# Reading the interface of a minibinder against a glutathione S-transferase domain protein

Target sequence: MNTIVHITTRTDWQAAQRAGEYQHPSLTTDGYIHCSLPTEGQLLMVANAYFAGQPDLVLLVMDRQRLTAPVQDEEFENSGLFFPHVYGSINAAAVLQVLDFLPQADGSFTLPTALSGTHNTAEQEKHPLPRTLVP

Starting minibinder, 73 residues: SSEFKRRLAEAKKPFSHKTKLLVQLFVFNVSQMTTEEAREFLPEFIEKYGFADDVVPLLRAIFEEANRERAAQ

The predicted pose of the binder on its target:
Amino acid sequence: MNTIVHITTRTDWQAAQRAGEYQHPSLTTDGYIHCSLPTEGQLLMVANAYFAGQPDLVLLVMDRQRLTAPVQDEEFENSGLFFPHVYGSINAAAVLQVLDFLPQADGSFTLPTALSGTHNTAEQEKHPLPRTLVP
Amino acid sequence: SSEFKRRLAEAKKPFSHKTKLLVQLFVFNVSQMTTEEAREFLPEFIEKYGFADDVVPLLRAIFEEANRERAAQ
């Protein structure tokens, strides 16, 4: 799947659009920008963990093939979930669409309608791993 | 959710970023399960990640909420 997403503020995206590239403090602290697949099992997991109730967010919907920085899919804590990490700035040309990403009244997020038709066939996102702790 | 955020604010100390995401992984996995599957999953998840004592009650509360939501459908 070529589509990956990144959550940011509208203000930060507007500045990045003018500059031609997007940077995030995680480049310094972690060495990469955190992204996710546009799915309940990745995007919403991140959104509800870290962004609950925050207004004025947007989703950067990107084509990973257009990114000039390397992209690595890395596993979160032996979960079987591999998140895309972008090892550098996000070039603005890689961003195909920018979606408003507003919380519900209870502060939680749902998948935007524009992304709900992009169902992935990745089986790991549907059920936990077998009885053994690691596959 | 604002309920989830409120529960985190009531904790004696803040949860790490890793712990916050693991809790959301639990929420997502349990939402895809039957009550019977979730009952077996809860102790396996706790054992796998070795949560501190203050996280286990939160996971149990999430498990019970999911059971109530399924029963209301």
């Amino acid at each position: 799947m070529n589509t990956i997403v990144h959550i940011t503020t509208r203000t930060d995206w507007q500045a990045a659009q003018r500059a031609g590239e997007y940077q995030h403090p995680s480049l310094t602290t972690d060495g990469y920008i955190h992204c996710s697949l546009p799915t309940e099992g990745q995007l919403l997991m991140v959104a509800n963990a870290y962004f609950a109730g925050q207004p004025d967010l947007v989703l950067l919907v990107m084509d990973r093939q257009r990114l000039t920085a390397p992209v690595q899919d890395e596993e979160f804590e032996n979960s079987g979930l591999f998140f895309p990490h972008v090892y550098g700035s996000i070039n603005a040309a890689a961003v195909l669409q920018v979606l408003d990403f507003l919380p519900q009244a209870d502060g939680s997020f749902t998948l935007p309608t524009a992304l709900s038709g992009t169902h992935n066939t990745a089986e790991q996102e549907k059920h936990p791993l077998p009885r053994t702790l690691v596959p | 959710s604002s309920e989830f955020k409120r529960r985190l604010a009531e904790a004696k100390k803040p949860f790490s970023h890793k712990t916050k995401l693991l809790v959301q992984l639990f929420v997502f996995n349990v939402s895809q399960m039957t009550t019977e599957e979730a009952r077996e999953f809860l102790p396996e998840f706790i054992e796998k990640y070795g949560f501190a004592d203050d996280v286990v009650p939160l996971l149990r509360a999430i498990f019970e909420e999911a059971n109530r939501e399924r029963a209301a459908q």

The site on the target, a glutathione S-transferase domain protein, combined a largely nonpolar helical patch (M45, V46, N48, A49, Y50) with loops bearing E40, G41, F76, E77, N78 and L133. Binder helix 2 lay across the patch, while helix 3 hydrogen-bonded to the backbone of target E77 and N78.

All structures and binding changes here were computed by a model, not measured. Each variant was built on the running best, and substituted positions always belong to the binder.

## The E77 loop and the binder's periphery

For K to L at position 18 with Y to H at position 49, the model expected binding to fall sharply. Binder K18 (helix 2) and Y49 (helix 3) had both rested against target E77, with Y49 hydrogen-bonding to its backbone. The variant could not be placed reliably. Leucine removed a positive charge beside an acid, and histidine may have been too short for the hydrogen bond.

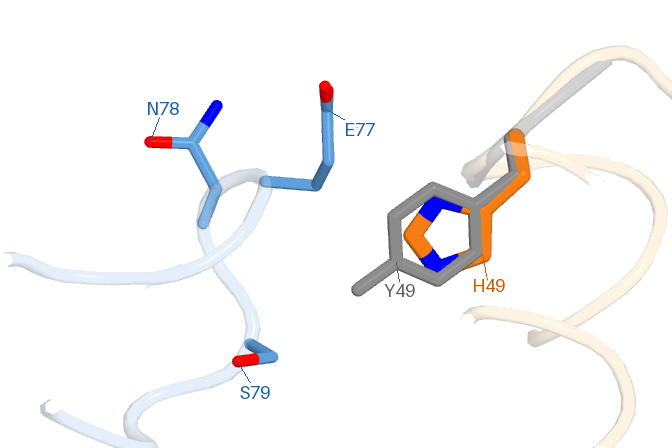
Y to H at position 49, overlaid on the earlier pose, with the old side chain gray, the new one orange and target E77, N78 and S79 blue. The close-ups each come from a single predicted structure, whose polar contacts are dashed; only those that persist from model to model count as bonds in the text.

S to L at position 2 with M to Y at position 33 was predicted to be strongly affinity-reducing. Neither binder S2 in helix 1 nor M33 in a loop had touched the target steadily, so the contacts did not explain why the variant lacked a dependable pose.

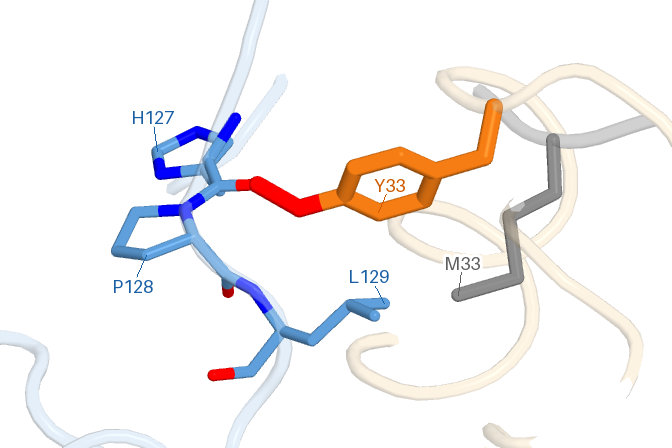
M to Y at position 33, with target H127, P128 and L129.

## The helical patch and its flanking loops

What A to L at position 9 and K to R at position 20 did was boost predicted binding, and this variant became the running best. In helix 1, binder A9 had made no steady contact, whereas the longer L9 reached target A52 and G107. In helix 2, K20 had leaned on target Y50, but R20 only grazed A49 and Y50. The pose shifted, bringing binder K5 against target D106 and letting binder K12 hydrogen-bond to the backbone of target N48. Recruiting helix 1 plausibly helped, though neither substitution was tested alone.

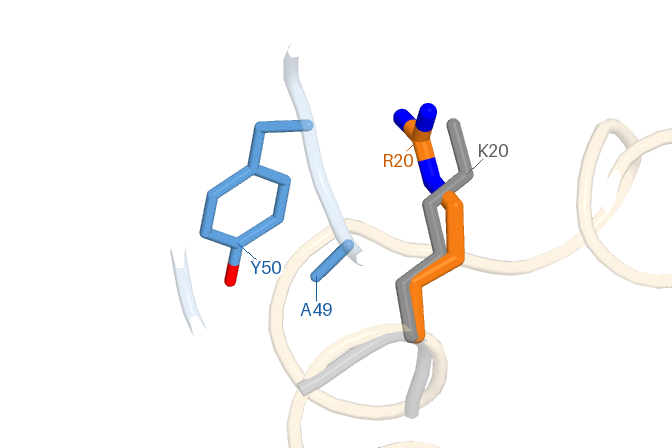
K to R at position 20, with target A49 and Y50.

There was reason to expect that L to V at position 22 with F to R at position 28 made binding much weaker. On helix 2, binder L22 had met target F76, and F28 had covered target E40 and G41. No trustworthy pose emerged. Valine's shorter reach and the loss of a flat ring over glycine were both possible causes.

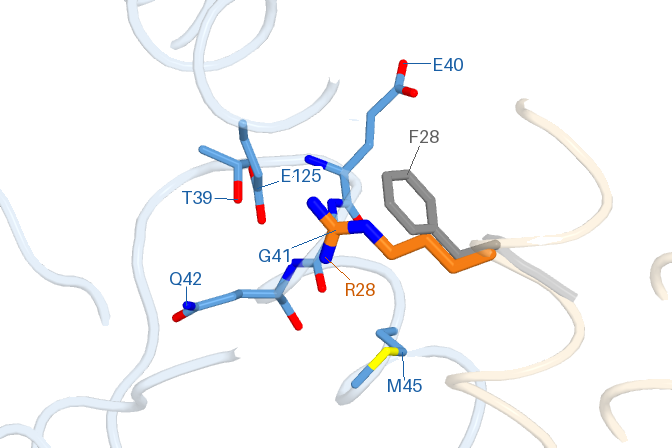
F to R at position 28, overlaid on the earlier pose, with target E40, G41 and M45.

For H to F at position 17 with N to Y at position 29, the model expected binding to drop steeply. Both lay in helix 2. Binder F17 still touched target Y50 but lacked the backbone hydrogen bond H17 had made to it. Y29 reached target P130, where N29 had no steady partner. The lost bond may have outweighed the added packing.

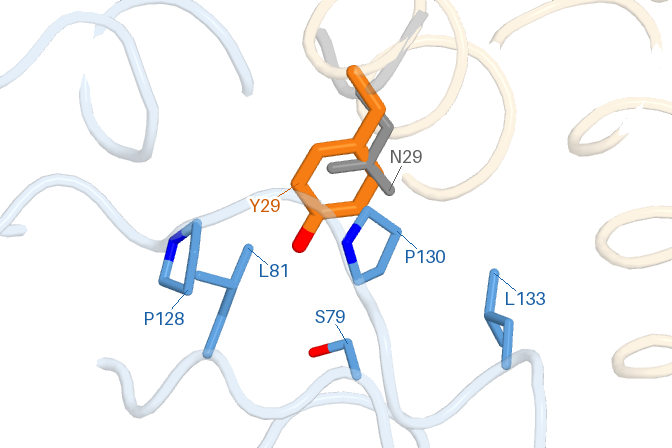
N to Y at position 29, with target S79, L81 and P130.

K to I at position 18 with K to Q at position 48 was modelled as heavily affinity-reducing. Binder K18 had lain against target E77, while K48 in helix 3 had touched target N78 and L133 and hydrogen-bonded to the N78 backbone. The variant's placement was uncertain, perhaps because both substitutions removed positive charge near an acidic loop.

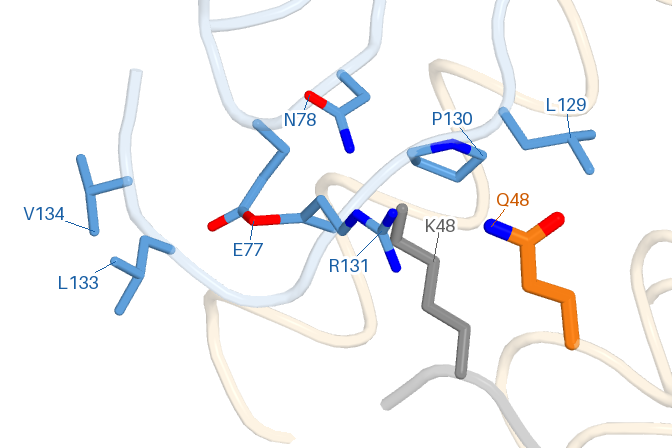
K to Q at position 48, with target E77, N78 and L133.

Together, L to Y at position 21 and L to Q at position 25 greatly reduced predicted binding. In helix 2, binder L21 had nestled among target M45, V46, Y50 and F76, with L25 also against M45. The model found no convincing pose. Polar groups are costly to bury, which probably made them a poor match for this greasy surface.

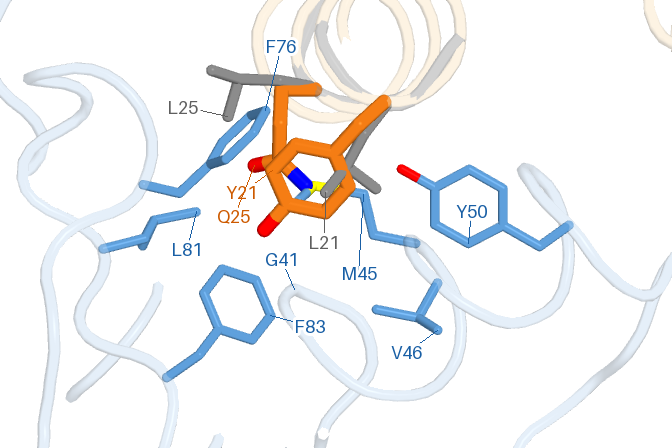
L to Y at position 21 and L to Q at position 25, overlaid on the earlier pose, with target M45, V46, Y50 and F76.

## The rim, from D106 to L133

K to Y at position 5 with Q to V at position 32 was expected to make binding much weaker. Binder K5 had contacted target D106, and Q32 in helix 2 had brushed target L129. Neither replacement held a steady contact. Losing lysine's attraction to aspartate was one plausible cost.

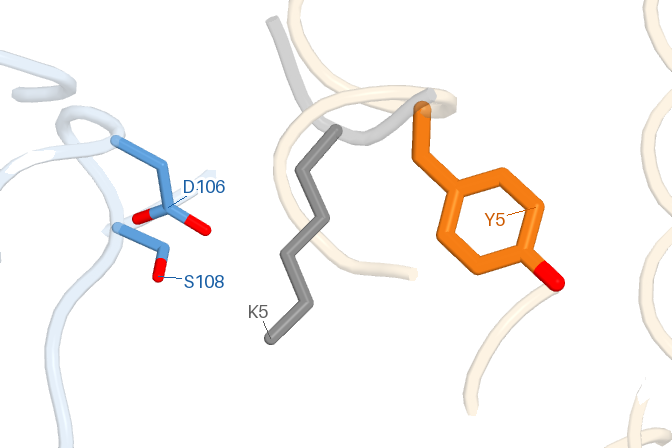
K to Y at position 5, with target D106 and S108.

For F to A at position 41 with F to I at position 45, the model expected a large fall in binding. Both rings, on binder helix 3, had pressed against target L133. The variant had no reliable pose; smaller side chains may have left that leucine uncovered or loosened the binder's own fold.

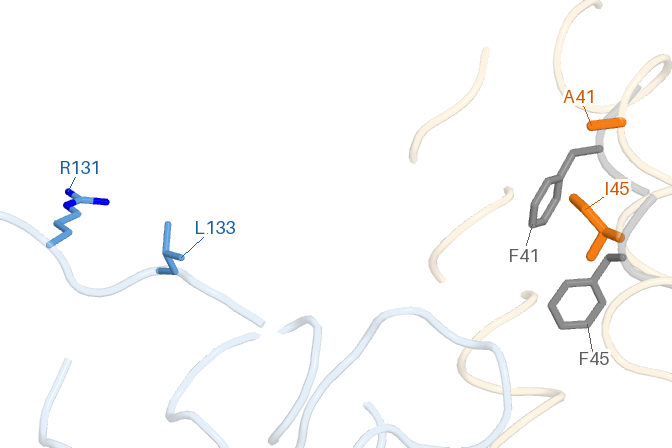
F to A at position 41 and F to I at position 45, with target R131 and L133.

The prediction for F to Q at position 28 with F to L at position 45 was strongly affinity-reducing. Binder F28 had lain over target E40 and G41, and F45 against target L133. The new complex could not be modelled confidently. Both substitutions removed a broad aromatic face, which these loop surfaces may have favored.

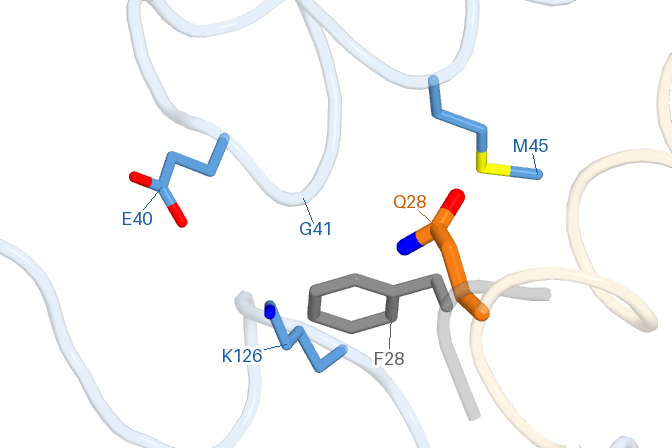
F to Q at position 28, with target E40, G41, M45 and K126.

What S to G at position 2 and Y to E at position 49 did was cut predicted binding severely. In the running best, binder S2 touched target D106, and Y49 hydrogen-bonded to the backbone of target E77. The variant's position was unresolved. Glutamate may have repelled E77, and glycine may have frayed helix 1.

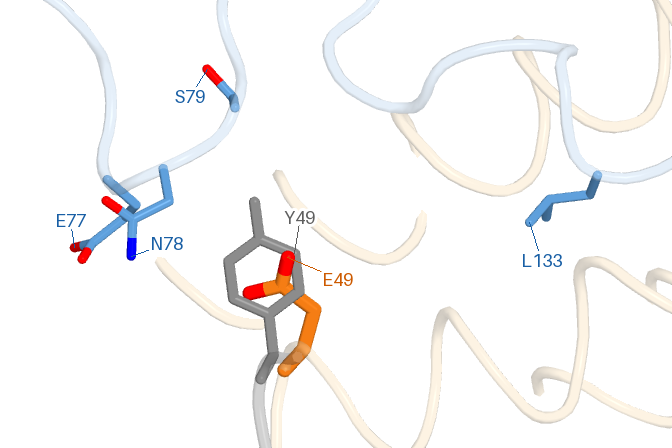
Y to E at position 49, with target E77, N78, S79 and L133.

There was reason to expect that Q to R at position 32 with F to R at position 41 made binding far weaker. Binder Q32 had only skimmed target L129, whereas F41 had rested on target L133. No clear pose was found, possibly because a charged side chain suited that nonpolar leucine poorly.

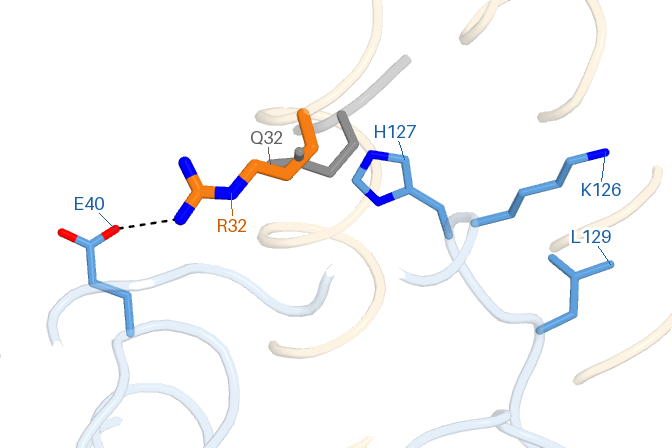
Q to R at position 32, with target E40, K126, H127 and L129.

## Helix 2 and its neighbors

For L to W at position 21 with Q to T at position 24, the model expected binding to fall sharply. Binder L21 had sat in the nonpolar cluster, and Q24, a turn along helix 2, had spanned target M45, N48 and A49. The variant could not be positioned with confidence. Tryptophan may have been too bulky, and threonine is both short and poor at forming helices.

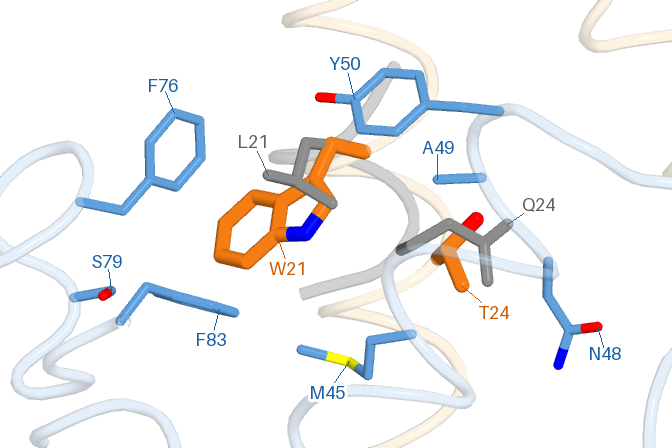
L to W at position 21 and Q to T at position 24, with target M45, N48, A49, Y50 and F76.

H to Q at position 17 with L to F at position 25 was predicted to be affinity-enhancing, and both were carried forward. Binder Q17 kept the packing and backbone hydrogen bond with target Y50. L25 had touched only target M45, but the larger F25 also reached S79 and L81. Binder R20 settled against target Y50, while binder S2 left target D106. Wider nonpolar coverage with the hydrogen bond intact was a likely explanation.

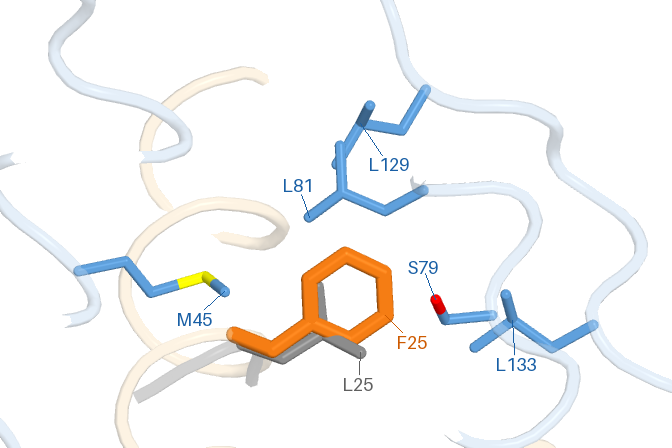
L to F at position 25, with target M45, S79 and L81.

Together, N to M at position 29 and Q to R at position 32 boosted predicted binding and entered the running best. Binder N29 had lacked a steady partner, whereas M29 lay along target P130, R131 and T132. Q32 had by then just grazed target K126; R32 met target L129 and hydrogen-bonded to the P130 backbone. Binder K48 also gained a hydrogen bond to the backbone of target V134. The longer side chains apparently engaged the target's tail. R32's presence here suggested that R41 had been the earlier liability, although the background had changed.

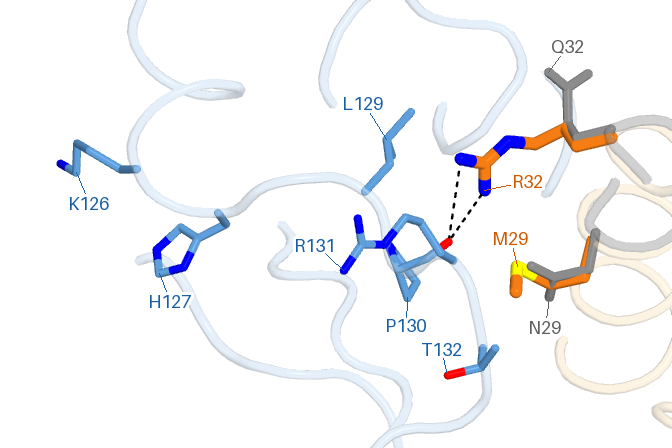
N to M at position 29 and Q to R at position 32, with target L129, P130, R131 and T132.

L to Y at position 21 with L to F at position 22 was expected to make binding much weaker. Both binder leucines had touched target F76, and L21 also target M45, V46 and Y50. The model offered no dependable placement, perhaps because the rings overcrowded an already snug region.

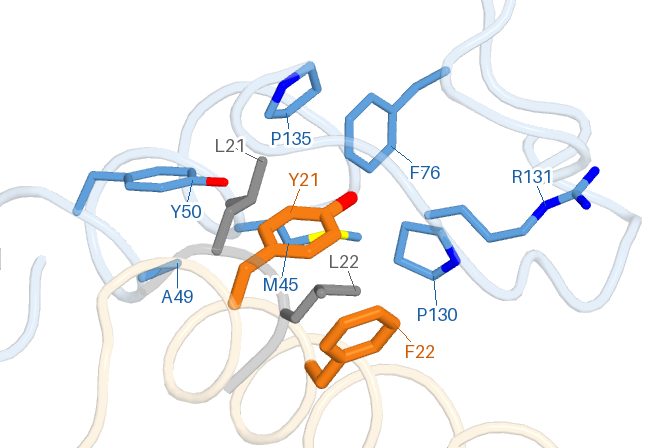
L to Y at position 21 and L to F at position 22, with target M45, Y50 and F76.

For L to H at position 9 with Q to M at position 24, the model expected binding to rise, and the running best took both. Binder L9 had at this stage touched only target A52; H9 added N48 and G107 and hydrogen-bonded to target S108. M24 kept glutamine's partners, target M45, N48 and A49, with a less polar side chain. Either change could have offset the loss of binder M29's contact with target T132 and binder K48's bond to target V134.

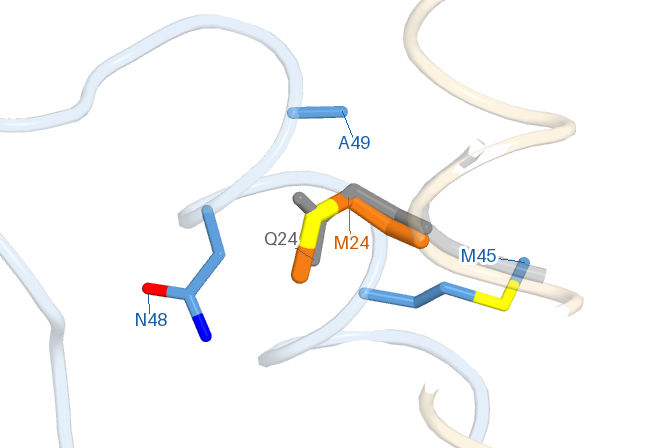
Q to M at position 24, with target M45, N48 and A49.

L to I at position 21 with Y to F at position 49 was modelled as strongly affinity-reducing. Binder L21 had fitted among target M45, V46, A49, Y50 and F76, and binder Y49 had bonded to the backbone of target E77. Even these conservative substitutions left the pose in doubt. Isoleucine's branching may have fitted badly, and phenylalanine lacked the hydroxyl that presumably made the bond.

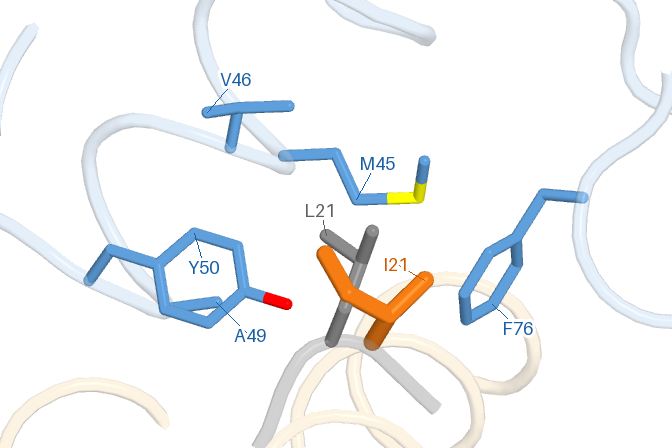
L to I at position 21, with target M45, V46, A49, Y50 and F76.

What M to W at position 33 and F to I at position 45 did was greatly reduce predicted binding. Binder M33 had lightly touched target R131 from its loop, and F45 had lain against target L133. No reliable pose resulted. Every variant replacing F45 fared badly, which implicated its ring without isolating it.

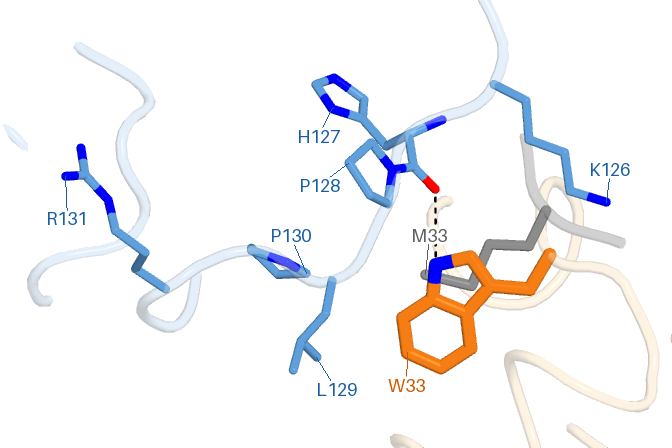
M to W at position 33, with target L129, P130 and R131.

## The whole interface

The best design overall carried H9, Q17, R20, M24, F25, M29 and R32. It had a confidently modelled interface and was predicted to bind far better than the starting design.

Final sequence: SSEFKRRLHEAKKPFSQKTRLLVMFFVFMVSRMTTEEAREFLPEFIEKYGFADDVVPLLRAIFEEANRERAAQ

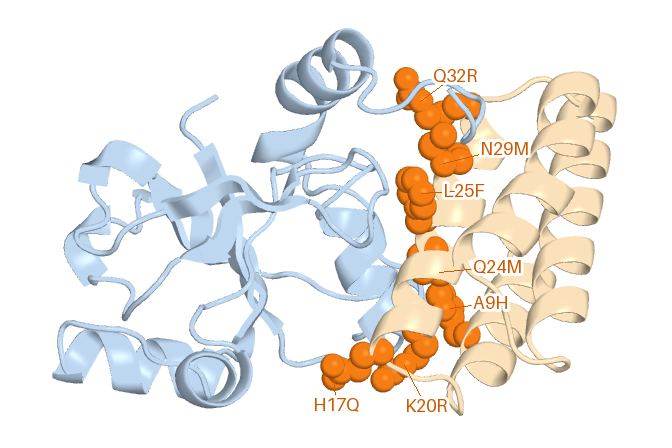
The final complex, with the target pale blue, the binder pale orange and side chains that differ from the start as orange spheres.

Because substitutions came in pairs, preferences at single positions remained inferences. The predictions favored a nonpolar face on binder helix 2: leucines at 21 and 22 by target F76, methionine at 24 and phenylalanine at 25 over target M45, and phenylalanine at 28 over target E40 and G41. At binder position 17, they favored glutamine or histidine, which kept the backbone hydrogen bond with target Y50.

Around that face, they favored binder K5 by target D106, H9 bonding to target S108, K12 bonding to target N48, and K18, K48 and Y49 along the target's E77 loop. The target's tail was best met by binder F41 and F45 on L133 and long side chains at 29 and 32. Those last contacts varied: in the final model, M29 lay on target L129 and R32 had no steady partner.

The predictions disfavored variants that reshaped binder L21, put polar groups on the nonpolar patch, removed the rings at 28, 41 or 45, or gave up positive charges and hydrogen bonds near target E77 and D106.